Side-chain replacements in an antibody against PulF

The surface of the type II secretory pathway component PulF covered by this antibody Fv comprised one face of a helix, neighbouring strands and several loops. It mixed hydrophobic side chains with charges of both signs.

Target sequence: MTMDAQADSKAAQPKEPEMSEERPEKTKRPQQVYTLVVEVGRHDGDGLPDNATGAALLCYASGVDEAEAVRETVAILKQADMAPLDVTGYGTLEDRLRDGPEVSDEEHELMERALAENSVVVAQVTPFTGDNA

Starting Fv: VH: DVQLQESGPSLVKPSQTLSLTCSVTGDSITRKAWSWIRKFPGNRLEYMGYVYPDGDAYYNPSLKSRISITRDTSKNQYYLDLNSVTTEDTATYYCANRRLDYWGQGTLVTVSA VL: DIVLTQSPATLSVTPGNSVSLSCRASQSVKNSLHWYQQKSHESPRLLIKFANTRESGIPSRFSGSGSGTDFTLSINSVETEDFGMYFCQQDYTNYLTFGGGTKLEIK

Computed backbone of the complex, before any changes:
Amino acid sequence: MTMDAQADSKAAQPKEPEMSEERPEKTKRPQQVYTLVVEVGRHDGDGLPDNATGAALLCYASGVDEAEAVRETVAILKQADMAPLDVTGYGTLEDRLRDGPEVSDEEHELMERALAENSVVVAQVTPFTGDNA
Amino acid sequence: DVQLQESGPSLVKPSQTLSLTCSVTGDSITRKAWSWIRKFPGNRLEYMGYVYPDGDAYYNPSLKSRISITRDTSKNQYYLDLNSVTTEDTATYYCANRRLDYWGQGTLVTVSA
Amino acid sequence: DIVLTQSPATLSVTPGNSVSLSCRASQSVKNSLHWYQQKSHESPRLLIKFANTRESGIPSRFSGSGSGTDFTLSINSVETEDFGMYFCQQDYTNYLTFGGGTKLEIK
């Protein structure tokens, strides 16, 4: 499964030990939980129904920013033999509480779990079948 | 709306590396999977490879020892490098999303001494 | 690799007549088979996705059918703007492939 990752995305230098003066030590950014909808295509072993063209996956993913949450979600889905082709972001829990869409109690619990475990929760899998394009 | 545009040299010498850039506007390249495709003289299409939203790339097995697809997310660009080209690599090169419903205009690259 | 074999290689038709183009896969791709049109000096244009679903903006004279290994693109009442190359493409696996194409030309 392990893929050749891009050097820039994986080649983090230990820059923090090199910070020596004048700059304040960076405050660690808090993890937040992001709501993502991931569209997957078909892939051998993905477990989707034979008549499906893909699926939409509702995910709650922890990250310091949306880009990290997306990367981690995509990586997890690839490990599950899926093909994550497109990601739509709906922001953090705070963003949704302020601007929508509405957060149910069940969603809130799953988002809190993703945050507490610093993980990705796949809340729903909706296969695309003949009637829905 | 999403738009893609290829750029790079139109002439490359044999044994050199062909390097192309795809500039994407209207969406962040970190959210989609992105492809390279080429059309040979005689109208045959070949799918070359793609990169997932996490930066991992997948390549056509016939090219895998010579091809690299990479991204620069700060410039919203992704790249094709094809090593050790021959005249058989002369083609029009396209960038596209993985679902192949958004295509660039294509760029002709000629490999000639 | 999944090989897609298109036939015929060239199809000559008088405008107004209807045609069918064939694509056969070397193994099942379920419904992950898509059809593209390419006219001279243009980029490919998606016509039919997932075997039978027309892309937005594609005229209703284009239709697709089939599943598994055997697929057909049909064009009712061919118009002069329809001449060009037609390709099938599969994305069922990580290694996407195109068929060899069918050239639709005026008779």

Both the structures and the direction of each change in binding were computed, and neither was checked by experiment. Antibody residues carry the prefix H: (heavy) or L: (light), target residues carry none, and numbering is sequential along each chain. Each mutant was built on and compared with the reference, the best design up to that point.

1. H:Y52S was predicted to bind far worse. In CDR-H2, H:Tyr52 had lain against Lys78, Ala83 and Pro84, spanning the helix and the loop after it. The mutant could not be placed reliably on the target, probably because serine is too small to cover that surface.

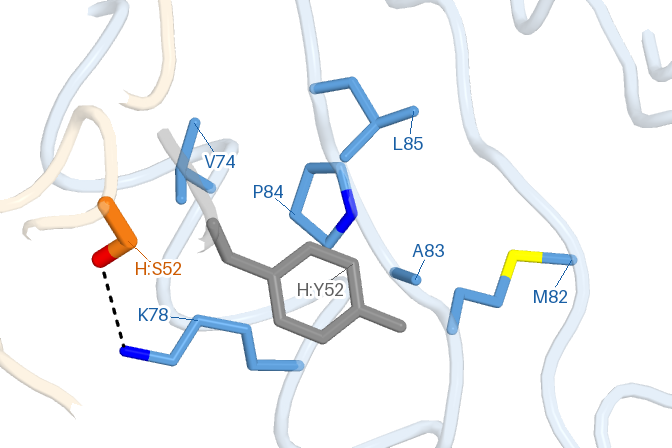
H:Y52S near Lys78, Ala83 and Pro84, with the old side chain gray, the new one orange and target residues blue. These views use one predicted model apiece and draw its polar contacts as dashes; the text goes by what most predictions agree on, which may be fewer bonds.

2. With L:N31S, predicted binding was essentially unchanged, and the reference was kept. This CDR-L1 asparagine had only grazed Asn51, Ala52 and Thr53, and serine made no lasting contact, so little seemed to depend on it.

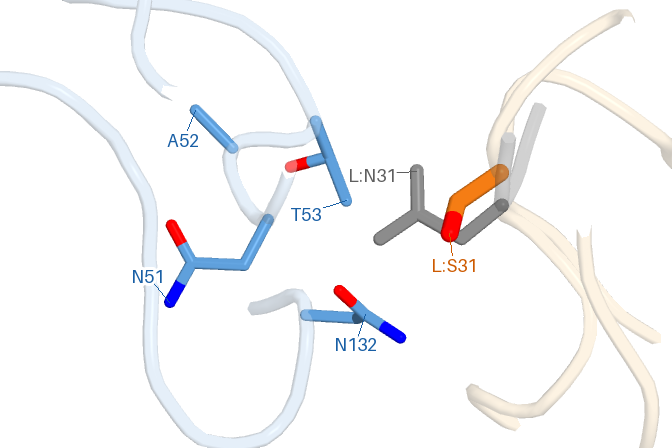
L:N31S beside Asn51, Ala52 and Thr53.

3. H:A33D+L:Y92F was predicted to destabilize the complex severely. H:Ala33 of CDR-H1 had touched Leu85 and shared a backbone hydrogen bond with it, while L:Tyr92 of CDR-L3 had rested on Asp44. No dependable binding mode emerged. Burying a carboxylate against leucine would be costly, but the two replacements were not separated.

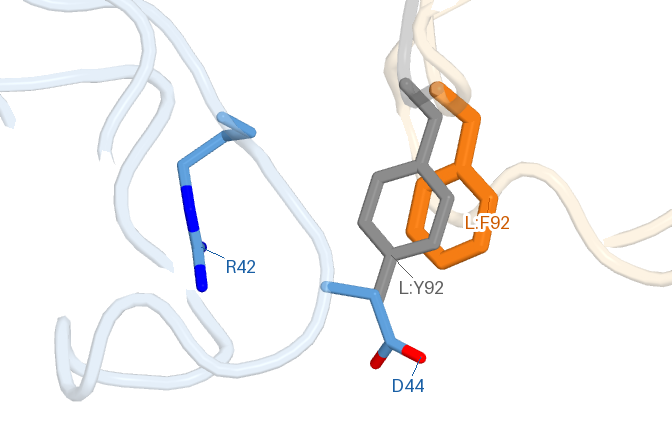
L:Y92F with Arg42 and Asp44.

4. H:K32I greatly underperformed in silico. The CDR-H1 lysine had lain along Asp86 and formed a salt bridge with it. Isoleucine offers no charge to an aspartate, which may be why the mutant's position on the target became uncertain.

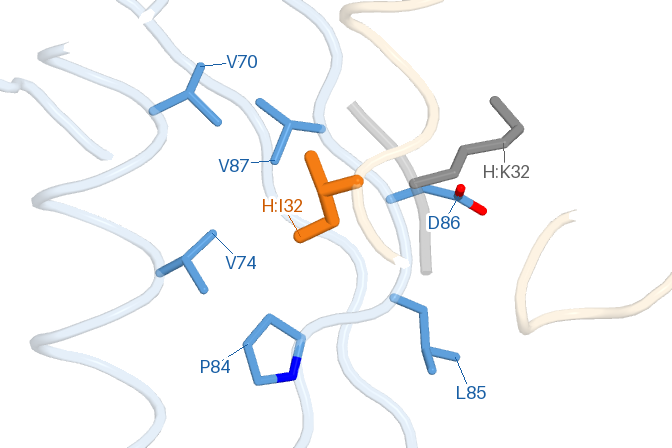
H:K32I near Leu85, Asp86 and Val87.

5. For H:Y52A+L:T93V, predicted binding was sharply reduced, with no reliable placement of the Fv. L:Thr93 had made no persistent contact, whereas alanine removed the ring that covered Lys78, Ala83 and Pro84. Mutant 1 made the lost tyrosine the likelier cause.

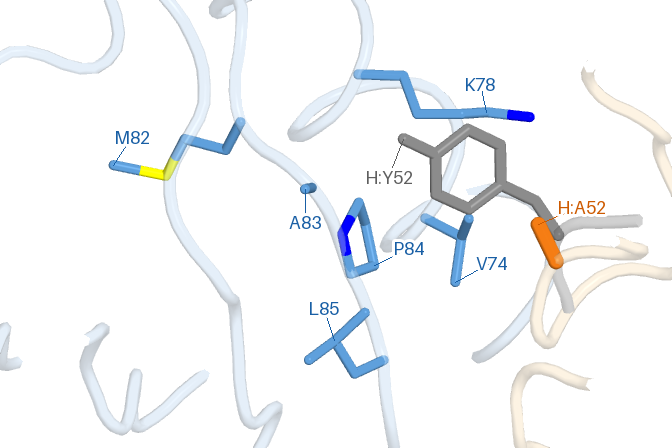
H:Y52A with Lys78, Ala83 and Pro84.

6. L:N31S+L:N94S was predicted to bind better and became the reference. L:Ser31 again gave up a marginal contact, and L:Ser94 in CDR-L3 kept the hydrogen bond that asparagine had made to His43. Since L:N31S alone had been neutral, the gain probably involved L:N94S. The shorter side chain may have fitted more easily, though the contacts did not show why.

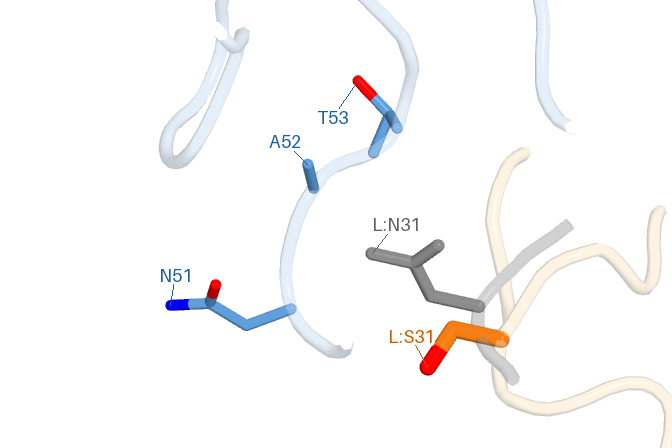
L:N31S next to Asn51, Ala52 and Thr53.

7. H:R31L improved predicted binding and was carried forward. Leucine gave up the arginine's salt bridge with Glu66, kept the backbone hydrogen bond to Val87 and added side-chain packing against that valine. In CDR-H3, H:Arg99 also gained a salt bridge with Asp86. Together, these gains apparently outweighed the lost ion pair.

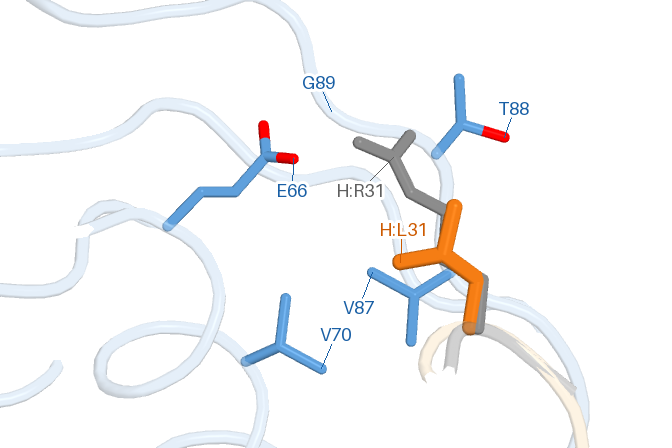
H:R31L among Glu66, Val70 and Val87.

8. H:Y58K+H:R99H was predicted to bind much worse. H:Arg99 had paired with both Glu39 and Asp86 and touched Leu85, but the shorter, mostly neutral histidine made only a hydrogen bond to Glu39. At H:58, lysine lost the tyrosine's faint contact with Lys78. H:Pro53 traded Val74 for Pro84, Leu85 and Val87, and H:Tyr52 left Ala83. The lost salt bridges were a plausible cause, although either replacement could have contributed.

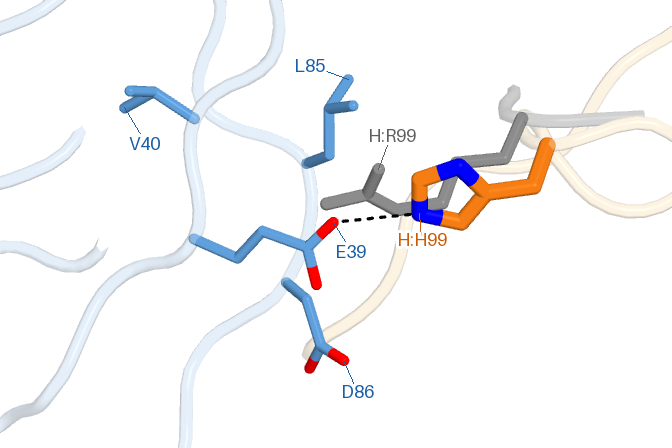
H:R99H with Glu39, Leu85 and Asp86.

9. Predicted binding fell steeply with H:L31I+L:D91R, and the modelled complex was unreliable. H:Leu31 had engaged Val87 through backbone and side chain, while L:Asp91 had just reached Arg42. Isoleucine branches closer to the backbone, and the new arginine could have repelled Arg42, but their effects could not be told apart.

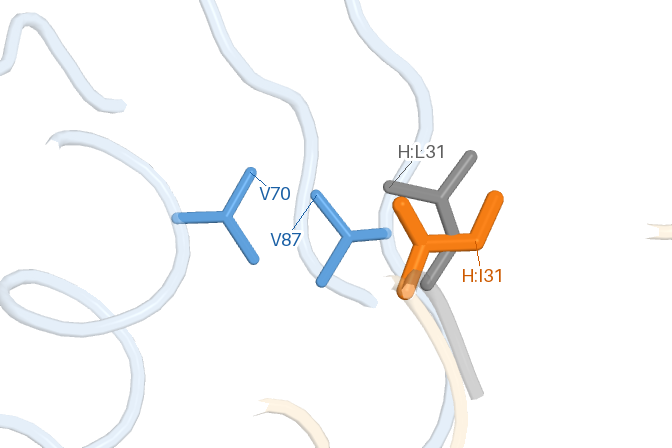
H:L31I near Val70 and Val87, with the mutant superimposed on the reference pose.

10. H:Y58F underperformed in silico. Removing the hydroxyl from this CDR-H2 tyrosine ended its slight contact with Lys78. A polar tip may suit the lysine's surroundings, but so weak a contact explained the result only poorly.

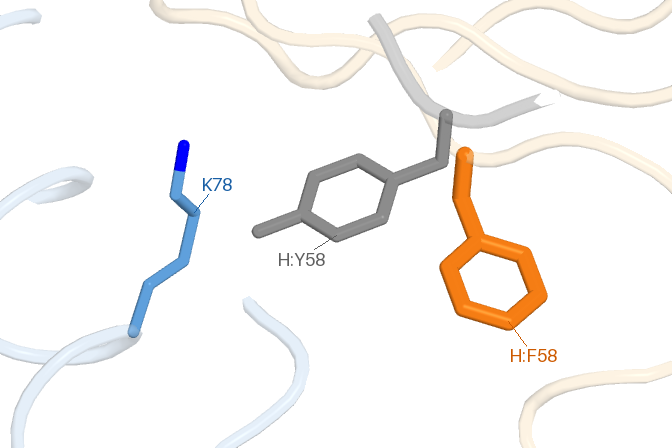
H:Y58F beside Lys78.

11. H:A33V+H:R98Q was predicted to weaken the complex greatly. H:Ala33 and the CDR-H3 residue H:Arg98 had both pressed on Leu85, and the mutant found no trustworthy binding mode. Valine may have crowded the backbone hydrogen bond, or glutamine may have covered the leucine less well.

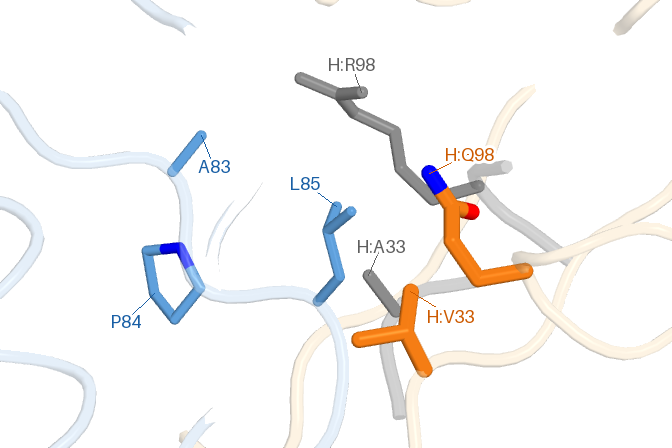
H:A33V+H:R98Q around Ala83, Pro84 and Leu85.

12. H:A33F+L:S94N was predicted to bind far worse. Phenylalanine touched Val74, Pro84, Leu85 and Asp86, but the backbone bond to Leu85 disappeared. H:Leu31 lost both its backbone bond and its packing with Val87 and met Glu66 and Ala67 instead. H:Lys32 stopped lying along Asp86 and bonded to the Val87 backbone. The restored L:Asn94 only brushed His43 and Ala83, without the serine's hydrogen bond. The ring seemed to have pushed CDR-H1 out of register, though the reversion may also have cost something.

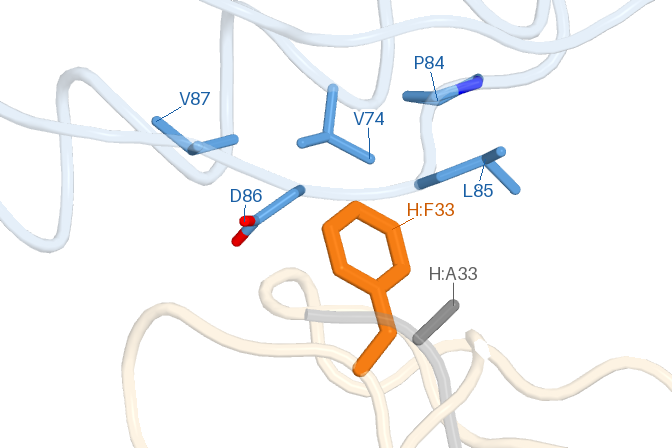
H:A33F amid Val74, Pro84, Leu85, Asp86 and Val87.

13. H:D54F strongly reduced predicted binding. In CDR-H2, H:Asp54 had sat against Arg71 and Val74 and formed a salt bridge with Lys78. Phenylalanine brought bulk and no charge to this basic helix face, which probably explained the lack of a well-defined complex.

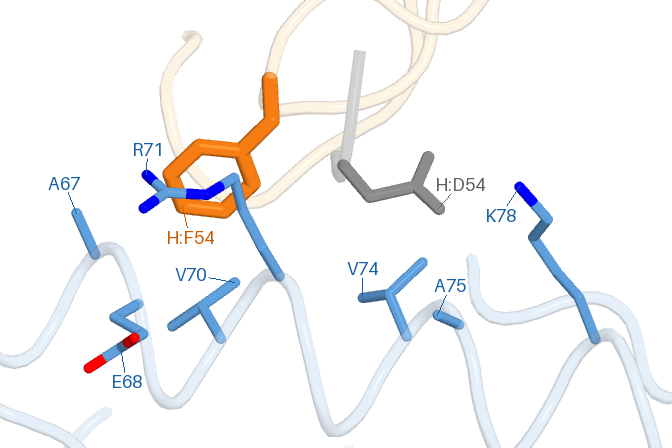
H:D54F near Arg71, Val74 and Lys78, with the mutant overlaid on the reference pose.

14. L:F50T was predicted to destabilize the complex. Both the old and the new CDR-L2 side chain touched Thr53, so the contacts gave no clear reason. The ring presumably covered more surface.

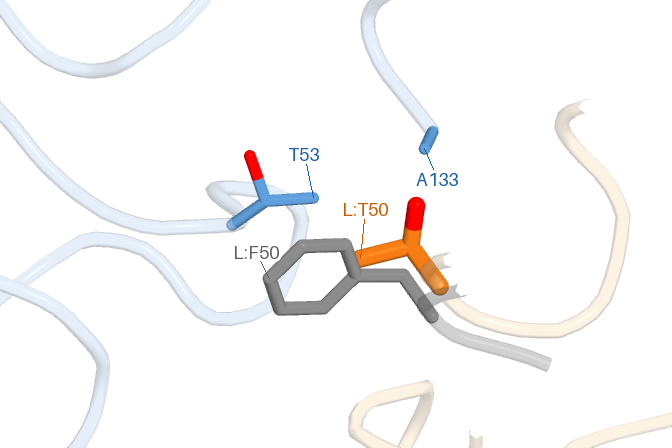
L:F50T with Thr53 and Ala133.

15. With H:R98Y, predicted binding was reduced. Tyrosine still lay against Leu85, and H:Tyr58 settled onto Lys78. However, H:Arg99 lost its salt bridge with Asp86, and L:Ser94 its hydrogen bond to His43. The rigid ring appeared to preserve the local contact at the expense of others.

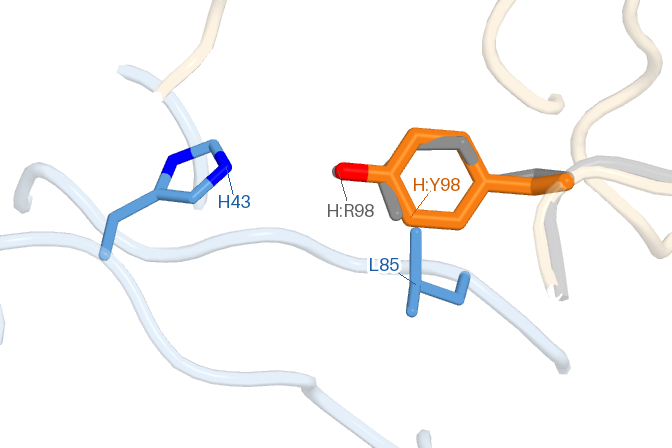
H:R98Y near His43 and Leu85, with the old binder superimposed on the new pose.

16. H:D54L+L:K30Y fell far short of the reference in silico. H:Leu54 touched Val70 and Arg71, losing Val74 and the salt bridge with Lys78. In CDR-L1, L:Lys30 had paired with Asp50 while lying near the like-charged Arg42, whereas tyrosine simply rested on Asp50 and Asn51. The Fv shifted: H:Lys32 lost its salt bridge with Asp86, H:Tyr52 left Ala83, H:Pro53 moved from Val74 to Val87, and L:Tyr92 met Arg42. As in mutant 13, removing the acid at H:54 probably hurt, but L:K30Y was not tested alone.

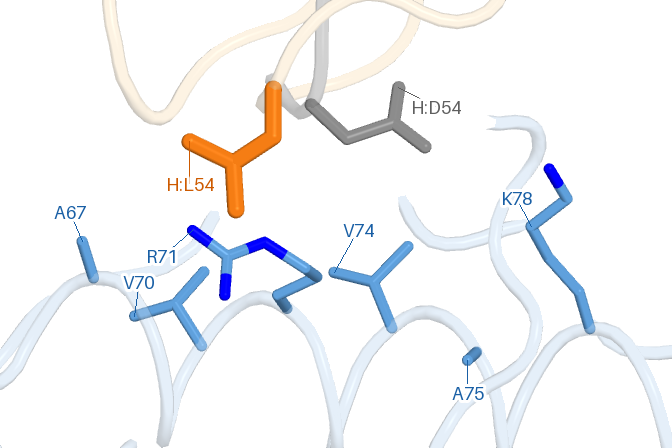
H:D54L with Val70, Arg71, Val74 and Lys78.

The best design overall was mutant 7, carrying H:R31L+L:N31S+L:N94S. It was predicted to bind far better than the starting Fv, and its interface was modelled with confidence.

Final Fv: VH: DVQLQESGPSLVKPSQTLSLTCSVTGDSITLKAWSWIRKFPGNRLEYMGYVYPDGDAYYNPSLKSRISITRDTSKNQYYLDLNSVTTEDTATYYCANRRLDYWGQGTLVTVSA VL: DIVLTQSPATLSVTPGNSVSLSCRASQSVKSSLHWYQQKSHESPRLLIKFANTRESGIPSRFSGSGSGTDFTLSINSVETEDFGMYFCQQDYTSYLTFGGGTKLEIK

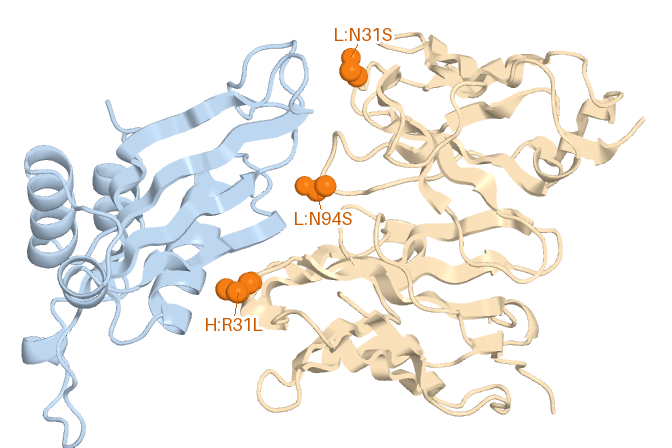
The whole final complex, with the target pale blue, the Fv pale orange and side chains differing from the start as orange spheres.

The predictions favored a binder whose CDR-H1 backbone paired with the Leu85 to Val87 strand, with leucine at H:31 against Val87 and a small alanine at H:33 against Leu85. They favored long basic side chains at H:32 for Asp86, at H:99 for Glu39 and Asp86, and at H:98 over Leu85. On the helix side, the preferred arrangement had tyrosine at H:52 across Lys78, Ala83 and Pro84, aspartate at H:54 facing Lys78, and the hydroxyl of H:Tyr58 retained. H:Pro53 on Val74 and H:Asp56 opposite Lys78 also formed part of the interface but were never varied. In the light chain, phenylalanine was preferred at L:50 over Thr53, and probably serine at L:94 beside His43.

The changes to avoid, by these predictions, were shrinking H:52 or L:50, putting hydrophobic residues in place of the charges at H:32 or H:54, and introducing a ring at H:98. Enlarging H:33 and replacing H:Arg99 also looked unfavorable, though both were tested only alongside other replacements.